The starting design was an antibody Fv set against a DUF1508 domain-containing protein from Fodinibius, lying across the target's strands and adjoining loops. Structures and outcomes here were all computed, so statements about binding are predictions, not measurements.

Target (possibly one domain of the protein): MSKANKSLEEYYKIGNYRGFYKIREHTYKLSAKTHLTFSNGEKELFASGQFKEEALQKMFVKIDSYLSEQESSKSDSKSIQNSK

Starting design: VH: QVQLQQSDAELVKPGASVKISCKASGYTSNIEVFHWVKQKPEQGLEWIGYIFEMVPYYKYNEKFKGKATLTADKSSSTAYMQLNSLTSEDSAVYFCKMEKSNYWGQGTTLTVSS VL: DIVMTQSQKFMSTSLGNRVSVTCKASQNVDVLVAWFQQKPGQSPKTLIYSASNKASGVPDRFTGSGSGTDFTLTINNVQSEDLAEYFCQQEYRLYDTFGGGTKLEIK

A model of the two together, with the target as the first chain:
């Protein structure tokens, strides 16, 4: 099972992705094109896809990237602290 | 079948605070985003912010930070907006609106008068 | 911020005519525009979402079109009950912004 399918399955089960909840979903009826807005209370992220599941997977990638950036910032702070 | 019922009109003095309620009823989901919108007479619609009922996630229009405080009670499907330090510029009709269902409340008229 | 502009503040027409209310976004908002009708003394009512999708219970004479920055609400066969103000709203970003409104008068 691909990582993408696993993440979708978990999202549908839990109702959020790594603390991010869907705040707005907008689907263009004729094409199934989907625009999503997710938030964790601090950051809002936007993604779109040709259909809902594609938009969701793109959103999970954006969430993962954002959280990875946040972890790098914490690591930099720890690096300064540890240089003592 | 979804209905949004807002609290009654308020007449208050400058400097006071008011808390406006917006109760959802009918075929409501247990997961909803509530928006608040201000309309002064002969003026357009001005977005105040939203609150997410499920968890206390929210966003304010910068203009209304410190003026408005949004809260929600998931168990009663009710959203609240408190307006602080009222002045005559706060006199308006205030609407709540559900994101998912696109239903609007009937409006709550606030009059701030000395 | 995304600014929504309705250049005509007032429009006047006769029963049975076709009118078009326009709305321009300051940046590309895809098809993520809604239209509302507000009759005097009432709260707004959603007419159109996603630029062209009619909300439940909205008469067929109302249609929406556009994408990107230019959007149009068209009312065919205008009826007396269409006396209202019409607002557009962008749904592209969750800091909603509204057009200034267009008041439709019917002779």
């Amino acid at each position: 099972m691909s990582k993408a399918n696993k993440s979708l399955e978990e999202y549908y089960k839990i109702g959020n992705y790594r603390g991010f909840y869907k705040i707005r979903e907008h689907t263009y009826k004729l094409s199934a094109k989907t625009h999503l807005t997710f938030s964790n209370g601090e950051k809002e992220l936007f993604a779109s896809g040709q259909f809902k599941e594609e938009a969701l997977q793109k959103m999970f990638v954006k969430i993962d990237s954002y959280l990875s950036e946040q972890e790098s910032s914490k690591s930099d702070s720890k690096s300064i602290q540890n240089s003592k | 079948q979804v209905q949004l019922q807002q609290s009654d009109a308020e007449l208050v003095k400058p400097g006071a605070s008011v808390k406006i309620s917006c109760k959802a009823s009918g075929y409501t989901s247990n997961i909803e985003v509530f928006h608040w919108v201000k309309q002064k007479p002969e003026q357009g619609l001005e977005w105040i912010g939203y609150i997410f009922e499920m968890v206390p996630y929210y966003k304010y229009n910068e203009k209304f930070k410190g003026k408005a405080t949004l809260t929600a009670d998931k168990s009663s499907s009710t959203a609240y907006m408190q307006l602080n330090s009222l002045t005559s510029e706060d006199s308006a009709v205030y609407f709540c609106k559900m994101e998912k269902s696109n239903y609007w409340g009937q409006g709550t008229t606030l009059t701030v008068s000395s | 911020d995304i600014v929504m502009t309705q250049s005509q503040k007032f429009m006047s027409t006769s029963l049975g005519n076709r009118v078009s209310v326009t709305c321009k976004a300051s940046q590309n908002v895809d098809v993520l525009v809604a239209w509302f009708q507000q009759k005097p003394g009432q709260s707004p009512k959603t007419l159109i979402y996603s630029a062209s999708n009619k909300a439940s219970g909205v008469p067929d004479r109302f249609t929406g079109s556009g994408s990107g920055t230019d959007f149009t609400l068209t009312i065919n066969n205008v009826q007396s009950e269409d006396l209202a103000e019409y607002f557009c709203q962008q749904e592209y970003r969750l800091y909603d912004t509204f057009g200034g409104g267009t008041k439709l008068e019917i002779k």

H: marks the binder's heavy chain and L: its light chain, and unprefixed residues belong to the target. Numbering is sequential along each chain.

CDR-H2 covered Y21, I23 and the S39 to G41 stretch, with H:K59 forming a salt bridge to E44. H:E99 and L:D96 paired with R24, while the light-chain loops reached H26, Y28, K29, K33, H35, T37 and F46. Each round mutated the baseline, the best design up to that point, and was compared with it.

## Round 1: H:V55M

H:V55, in CDR-H2, rested against Y21. Once H:V55M was made, the binder was predicted to grip the target far more loosely than the baseline. The variant could not be placed reliably, so its contacts were unknown. Methionine may have been too long for the space beside Y21.

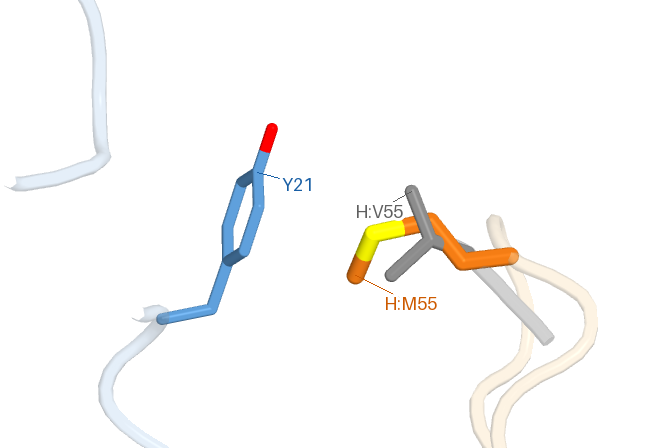
H:V55M beside Y21, with the old side chain gray, the new one orange and target residues blue. Each close-up shows one of several predicted models, with close polar atoms joined by dashes; the discussion ignores those that don't recur across predictions.

## Round 2: H:I31Y

H:I31, in CDR-H1, had no consistent contact with the target. For predicted binding, H:I31Y was beneficial, and it entered the baseline. The tyrosine made no consistent contact either, although L:S52 gained a hydrogen bond to Y28. Contacts at the mutated site did not explain the gain.

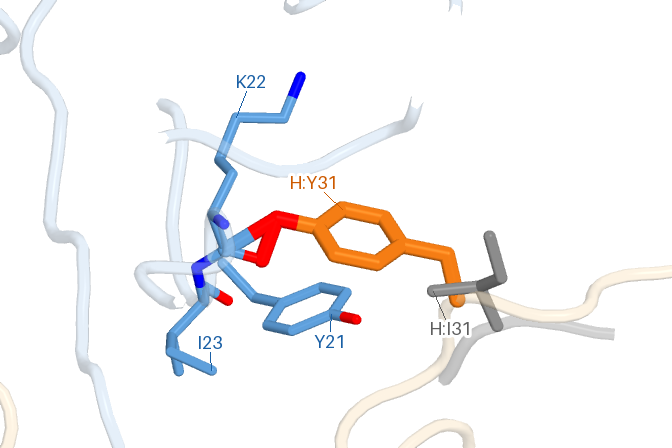
H:I31Y with Y21, K22 and I23.

## Round 3: L:L94F

L:L94, in CDR-L3, nestled against I23, R24 and T37. As a result of L:L94F, much predicted affinity was lost. Phenylalanine touched the same residues, while H:Y31 reached Y21 and the bond from L:S52 to Y28 disappeared. The rigid ring may have fitted awkwardly in this background, but the contacts hardly accounted for so large a drop.

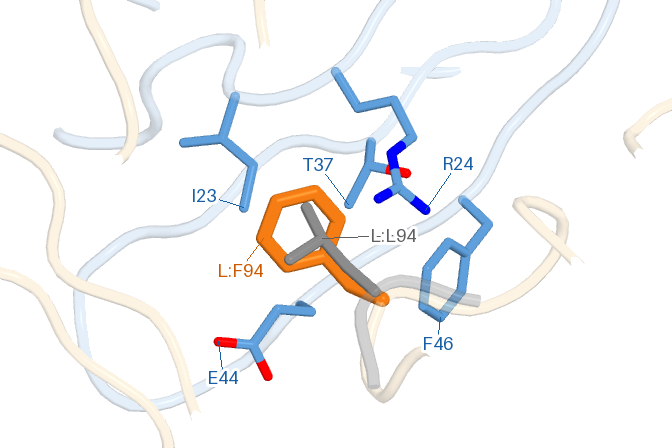
L:L94F among I23, R24, T37, E44 and F46.

## Round 4: H:Y57E

H:Y57, in CDR-H2, lay against Y21, S39, N40 and G41 and hydrogen-bonded to the backbone of G19 and N40. H:Y57E was computed to give a much worse binder, with no dependable binding pose. Glutamate probably replaced useful nonpolar surface with a charge that was costly to bury, close to the acidic E42.

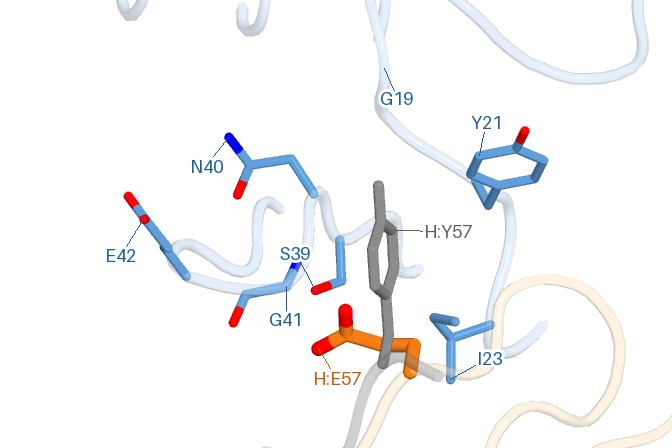
H:Y57E laid onto the earlier design's pose, with G19, Y21, I23 and S39 to E42.

## Round 5: H:Y57I/L:V31R

H:Y57 still covered Y21 and S39 to G41, and L:V31, in CDR-L1, touched Y28. With H:Y57I/L:V31R, predicted affinity rose, and both mutations joined the baseline.

H:I57 gave up the tyrosine's hydrogen bonds but kept its packing and added I23. L:R31 stayed against Y28 and made a backbone hydrogen bond to it. L:D30 and L:L32 also engaged Y28, while L:S52 let go. Better nonpolar fit at I23, a closer hold on Y28, or both could have been responsible.

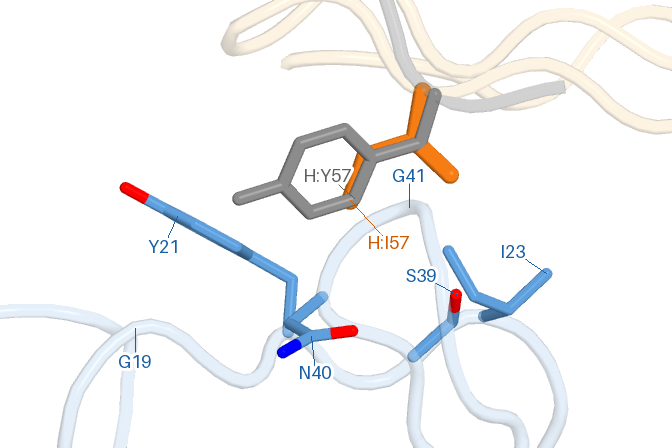
H:Y57I with G19, Y21, I23 and S39 to G41.

## Round 6: L:L32Q/L:L94F

L:L32, in CDR-L1, touched H26, Y28 and H35, and L:L94 now met I23, R24, T37 and E44. With L:L32Q/L:L94F in place, the modelled grip was about as tight as the baseline's, and neither mutation was kept.

L:Q32 hydrogen-bonded to H26 but left Y28, L:F94 retained only I23 and R24, and L:D30 lost K33 and its packing with H35. The contacts did not show why phenylalanine was tolerated here after round 3; the accompanying mutation or the changed baseline may have mattered.

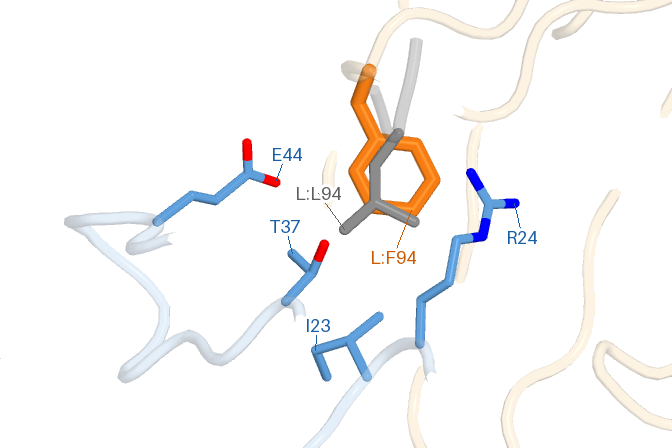
L:L94F with I23, R24, T37 and E44.

## Round 7: H:E99Q/L:L94I

H:E99, in CDR-H3, formed a salt bridge with R24, which L:L94 touched along with I23, T37 and E44. H:E99Q/L:L94I was harmful to predicted binding. H:Q99 stayed against R24 and bonded to the I23 backbone, but lacked the charge for a salt bridge. L:I94 kept only I23, and L:N53 left K29. Either the lost charge pair or isoleucine's different branching could have been to blame.

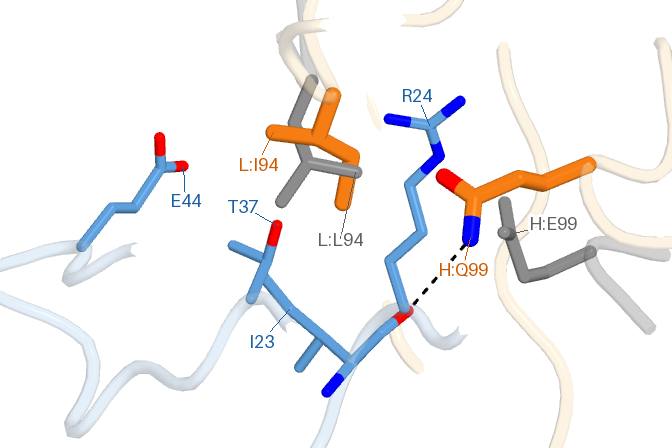
L:L94I and H:E99Q with I23, R24, T37 and E44.

## Round 8: L:R31I/L:D96W

L:R31 held Y28 through packing and a backbone hydrogen bond, and L:D96, in CDR-L3, paired with R24. Following L:R31I/L:D96W, predicted affinity was lost. L:I31 still touched Y28 without the bond, and L:W96 only grazed R24. L:D30 also lost H35, and L:L32 lost Y28. Removing an acid from R24 and loosening CDR-L1 were both plausible causes.

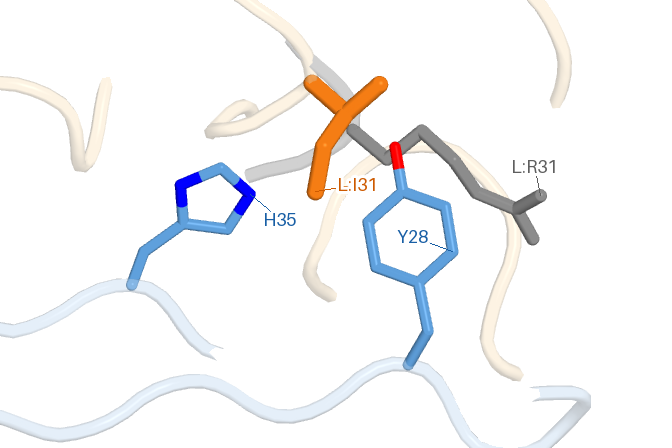
L:R31I with Y28 and H35.

## Round 9: H:V55A

H:V55 was still resting against Y21. The prediction for H:V55A was a roughly neutral change, and valine stayed. Alanine made no lasting contact, so the valine's contact apparently contributed little. Together with round 1, this suggested a position that tolerated trimming much better than lengthening.

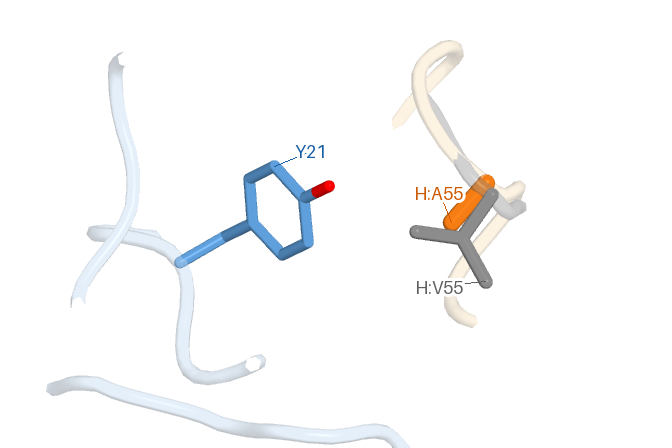
H:V55A beside Y21.

## Round 10: H:K59R/L:D96T

H:K59, in CDR-H2, formed a salt bridge with E44, as L:D96 did with R24. When the binder took on H:K59R/L:D96T, its computed affinity fell.

H:R59 preserved its salt bridge, whereas L:T96 lost touch with the target. H:Y50 gained packing against E44, but contacts from H:F52 to Y21, H:I57 to N40 and L:E91 to H26 dropped away. The missing acid at R24 was the likelier cause, as in rounds 7 and 8 it had been a candidate, though it was never tested alone.

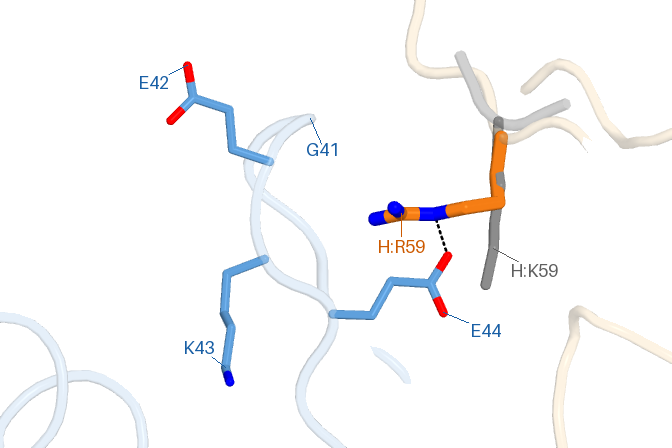
H:K59R with G41, E42, K43 and E44.

## Round 11: L:Y92I/L:R93Y

In CDR-L3, L:Y92 only brushed F46, while L:R93 lay against it and made a backbone hydrogen bond to R24. Once L:Y92I/L:R93Y was made, the binder was expected to hold the target more loosely than the baseline. L:I92 skimmed R24, T37 and F46, and L:Y93 kept the arginine's contacts. So little changed that the contacts left the decline unexplained.

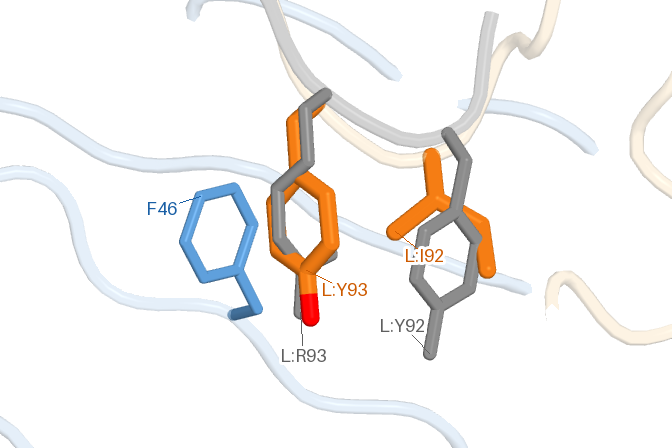
L:R93Y and L:Y92I near F46.

## Round 12: H:F52L/L:R93K

H:F52, in CDR-H2, covered Y21 and I23, and L:R93 contacted R24 and F46. For predicted binding, H:F52L/L:R93K was inconsequential, and the baseline stood.

H:L52 covered the same residues, and H:Y31 reached Y21. L:K93 made only a glancing contact with R24, and L:D30 lost H35. Leucine seemed able to supply the nonpolar surface without a ring, although opposing effects of the mutations could have cancelled.

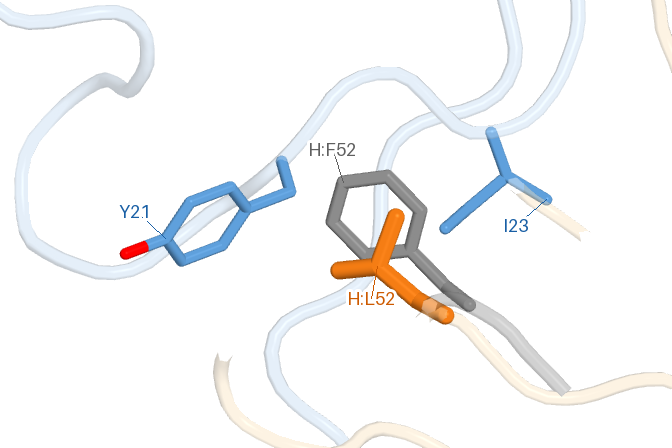
H:F52L against Y21 and I23.

## Round 13: L:L32Q

L:L32 sat against H26, Y28 and H35. With L:L32Q alone, predicted affinity was neither clearly gained nor lost, and leucine was retained. Glutamine kept H26 and H35 but not Y28, and L:D30 stopped packing against H35. The histidines apparently accepted a polar neighbor of similar size. This made the glutamine a less likely explanation for the tolerance of L:F94 in round 6.

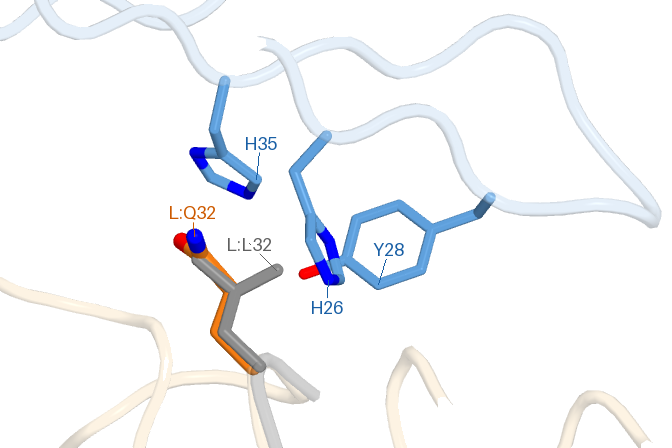
L:L32Q with H26, Y28 and H35.

## Round 14: H:I57R/L:L94I

H:I57 touched Y21, I23 and S39 to G41, and L:L94 touched I23, R24, T37 and E44. H:I57R/L:L94I was modelled as a far worse binder.

H:R57 formed a salt bridge with E42 and stayed on G41, but left Y21, I23, S39 and N40. L:I94 lost T37, and L:S50 lost Y28. The new charge pair probably could not replace the lost packing, consistent with round 4, although L:L94I may have shared the blame.

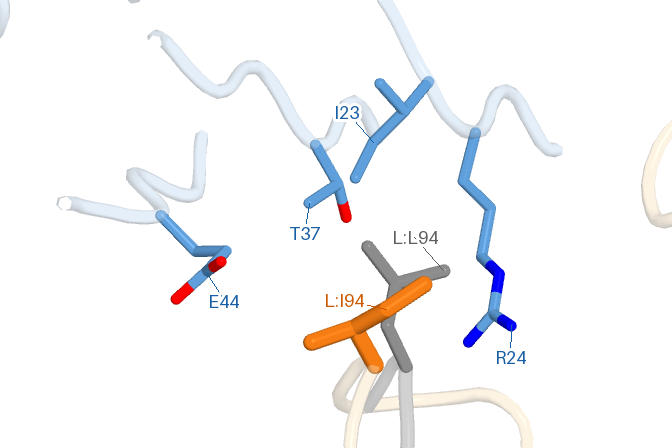
L:L94I with I23, R24, T37 and E44.

## Round 15: H:Y50D

H:Y50, in CDR-H2, leaned on I23 and hydrogen-bonded to E44. Through H:Y50D, the binder's predicted affinity fell sharply, and no trustworthy complex emerged. Aspartate was probably too short to cover I23, and it put a negative charge where E44 had been accepting a hydrogen bond.

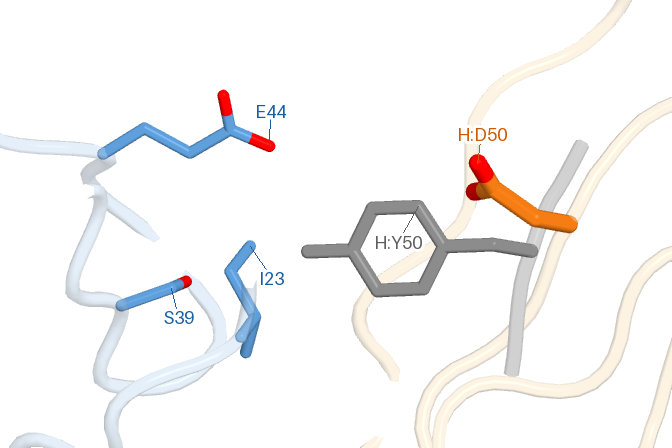
H:Y50D with I23, S39 and E44.

## Round 16: H:V33W

H:V33, in CDR-H1, touched I23. After H:V33W, the computed grip was far looser than the baseline's, and the binder's position on the target was uncertain. With H:Y50, H:F52 and L:L94 also gathered around I23, there was probably no room for tryptophan.

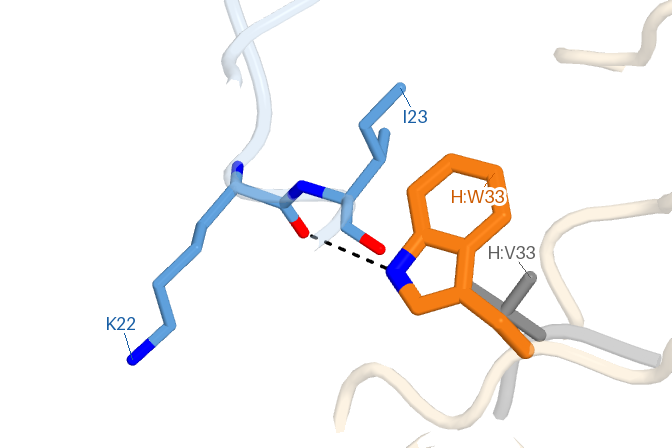
H:V33W beside K22 and I23.

## Round 17: H:F52L/L:N53D

H:F52 covered Y21 and I23, and L:N53, in CDR-L2, lay against K29. H:F52L/L:N53D benefited predicted binding, and both mutations were carried forward.

H:L52 kept the phenylalanine's contacts, while H:Y31 settled against Y21 and bonded to the K22 backbone. L:D53 stayed against K29 and hydrogen-bonded to its backbone, and the L:K54 backbone also bonded to K29. An acid plausibly suited this lysine-bearing loop, though no salt bridge appeared. Round 12 hinted that L:N53D mattered more, but neither mutation was tested alone.

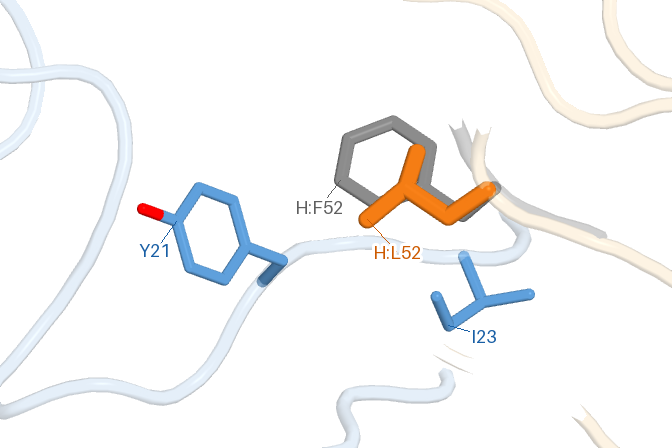
H:F52L against Y21 and I23.

## Round 18: L:K54R/L:A55F

In CDR-L2, L:K54 made a backbone hydrogen bond to K29, and L:A55 had no regular contact. With L:K54R/L:A55F, predicted affinity stayed about level, and the baseline was unchanged. L:R54 only grazed K29, and L:F55 remained out of contact. Both side chains probably lay too far from the target to matter much.

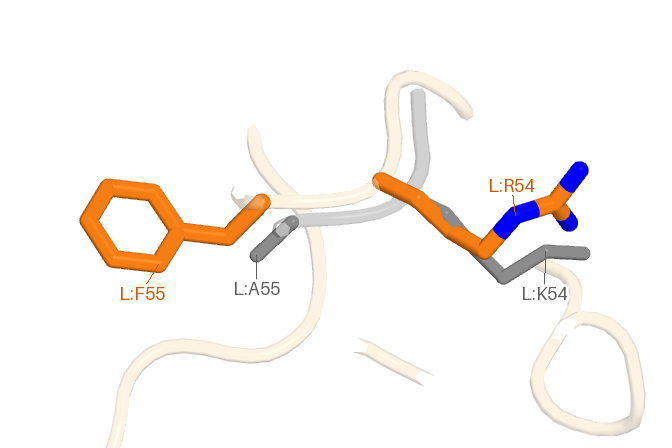
L:K54R and L:A55F, with no target residue close enough to be drawn.

## Final design

The best design came from round 17 and carried H:I31Y/H:F52L/H:Y57I/L:V31R/L:N53D. It was predicted to bind far better than the start, with a confidently modelled interface.

Final sequence: VH: QVQLQQSDAELVKPGASVKISCKASGYTSNYEVFHWVKQKPEQGLEWIGYILEMVPIYKYNEKFKGKATLTADKSSSTAYMQLNSLTSEDSAVYFCKMEKSNYWGQGTTLTVSS VL: DIVMTQSQKFMSTSLGNRVSVTCKASQNVDRLVAWFQQKPGQSPKTLIYSASDKASGVPDRFTGSGSGTDFTLTINNVQSEDLAEYFCQQEYRLYDTFGGGTKLEIK

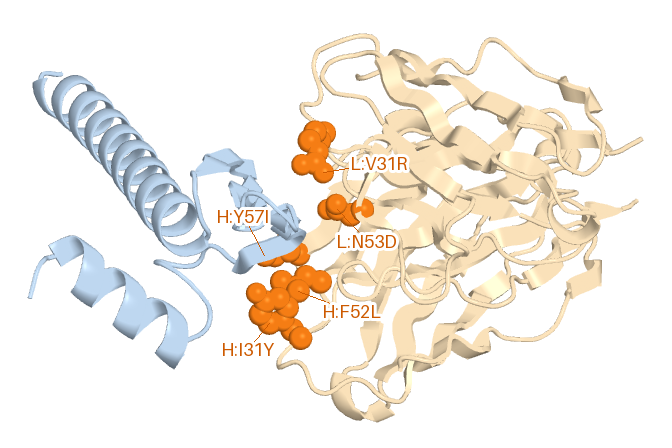
The final complex, with the target pale blue, the binder pale orange and side chains that differ from the start as orange spheres.

The predictions favored close nonpolar cover over Y21 and I23: a small residue at H:33, tyrosine at H:50, leucine or phenylalanine at H:52, and isoleucine or tyrosine at H:57. Tyrosine at H:31 was favored too, and ended up against Y21 and K22. Leucine was the safest choice at L:94, since phenylalanine depended on context and isoleucine appeared only in poorer pairs.

Among polar contacts, they favored acids at H:99 and L:96 facing R24, and the best design kept H:K59 against E44. It held the Y28 and K29 region with L:R31 and L:D53, partly through backbone hydrogen bonds. The evidence for these positions came from paired mutations. L:32 tolerated glutamine, and the changes tried at L:54 and L:55 offered nothing.

The predictions argued most strongly against added bulk at H:33, added length at H:55, and charge in the patch around Y21 and I23, whether an acid at H:50 or H:57 or, less certainly, arginine at H:57.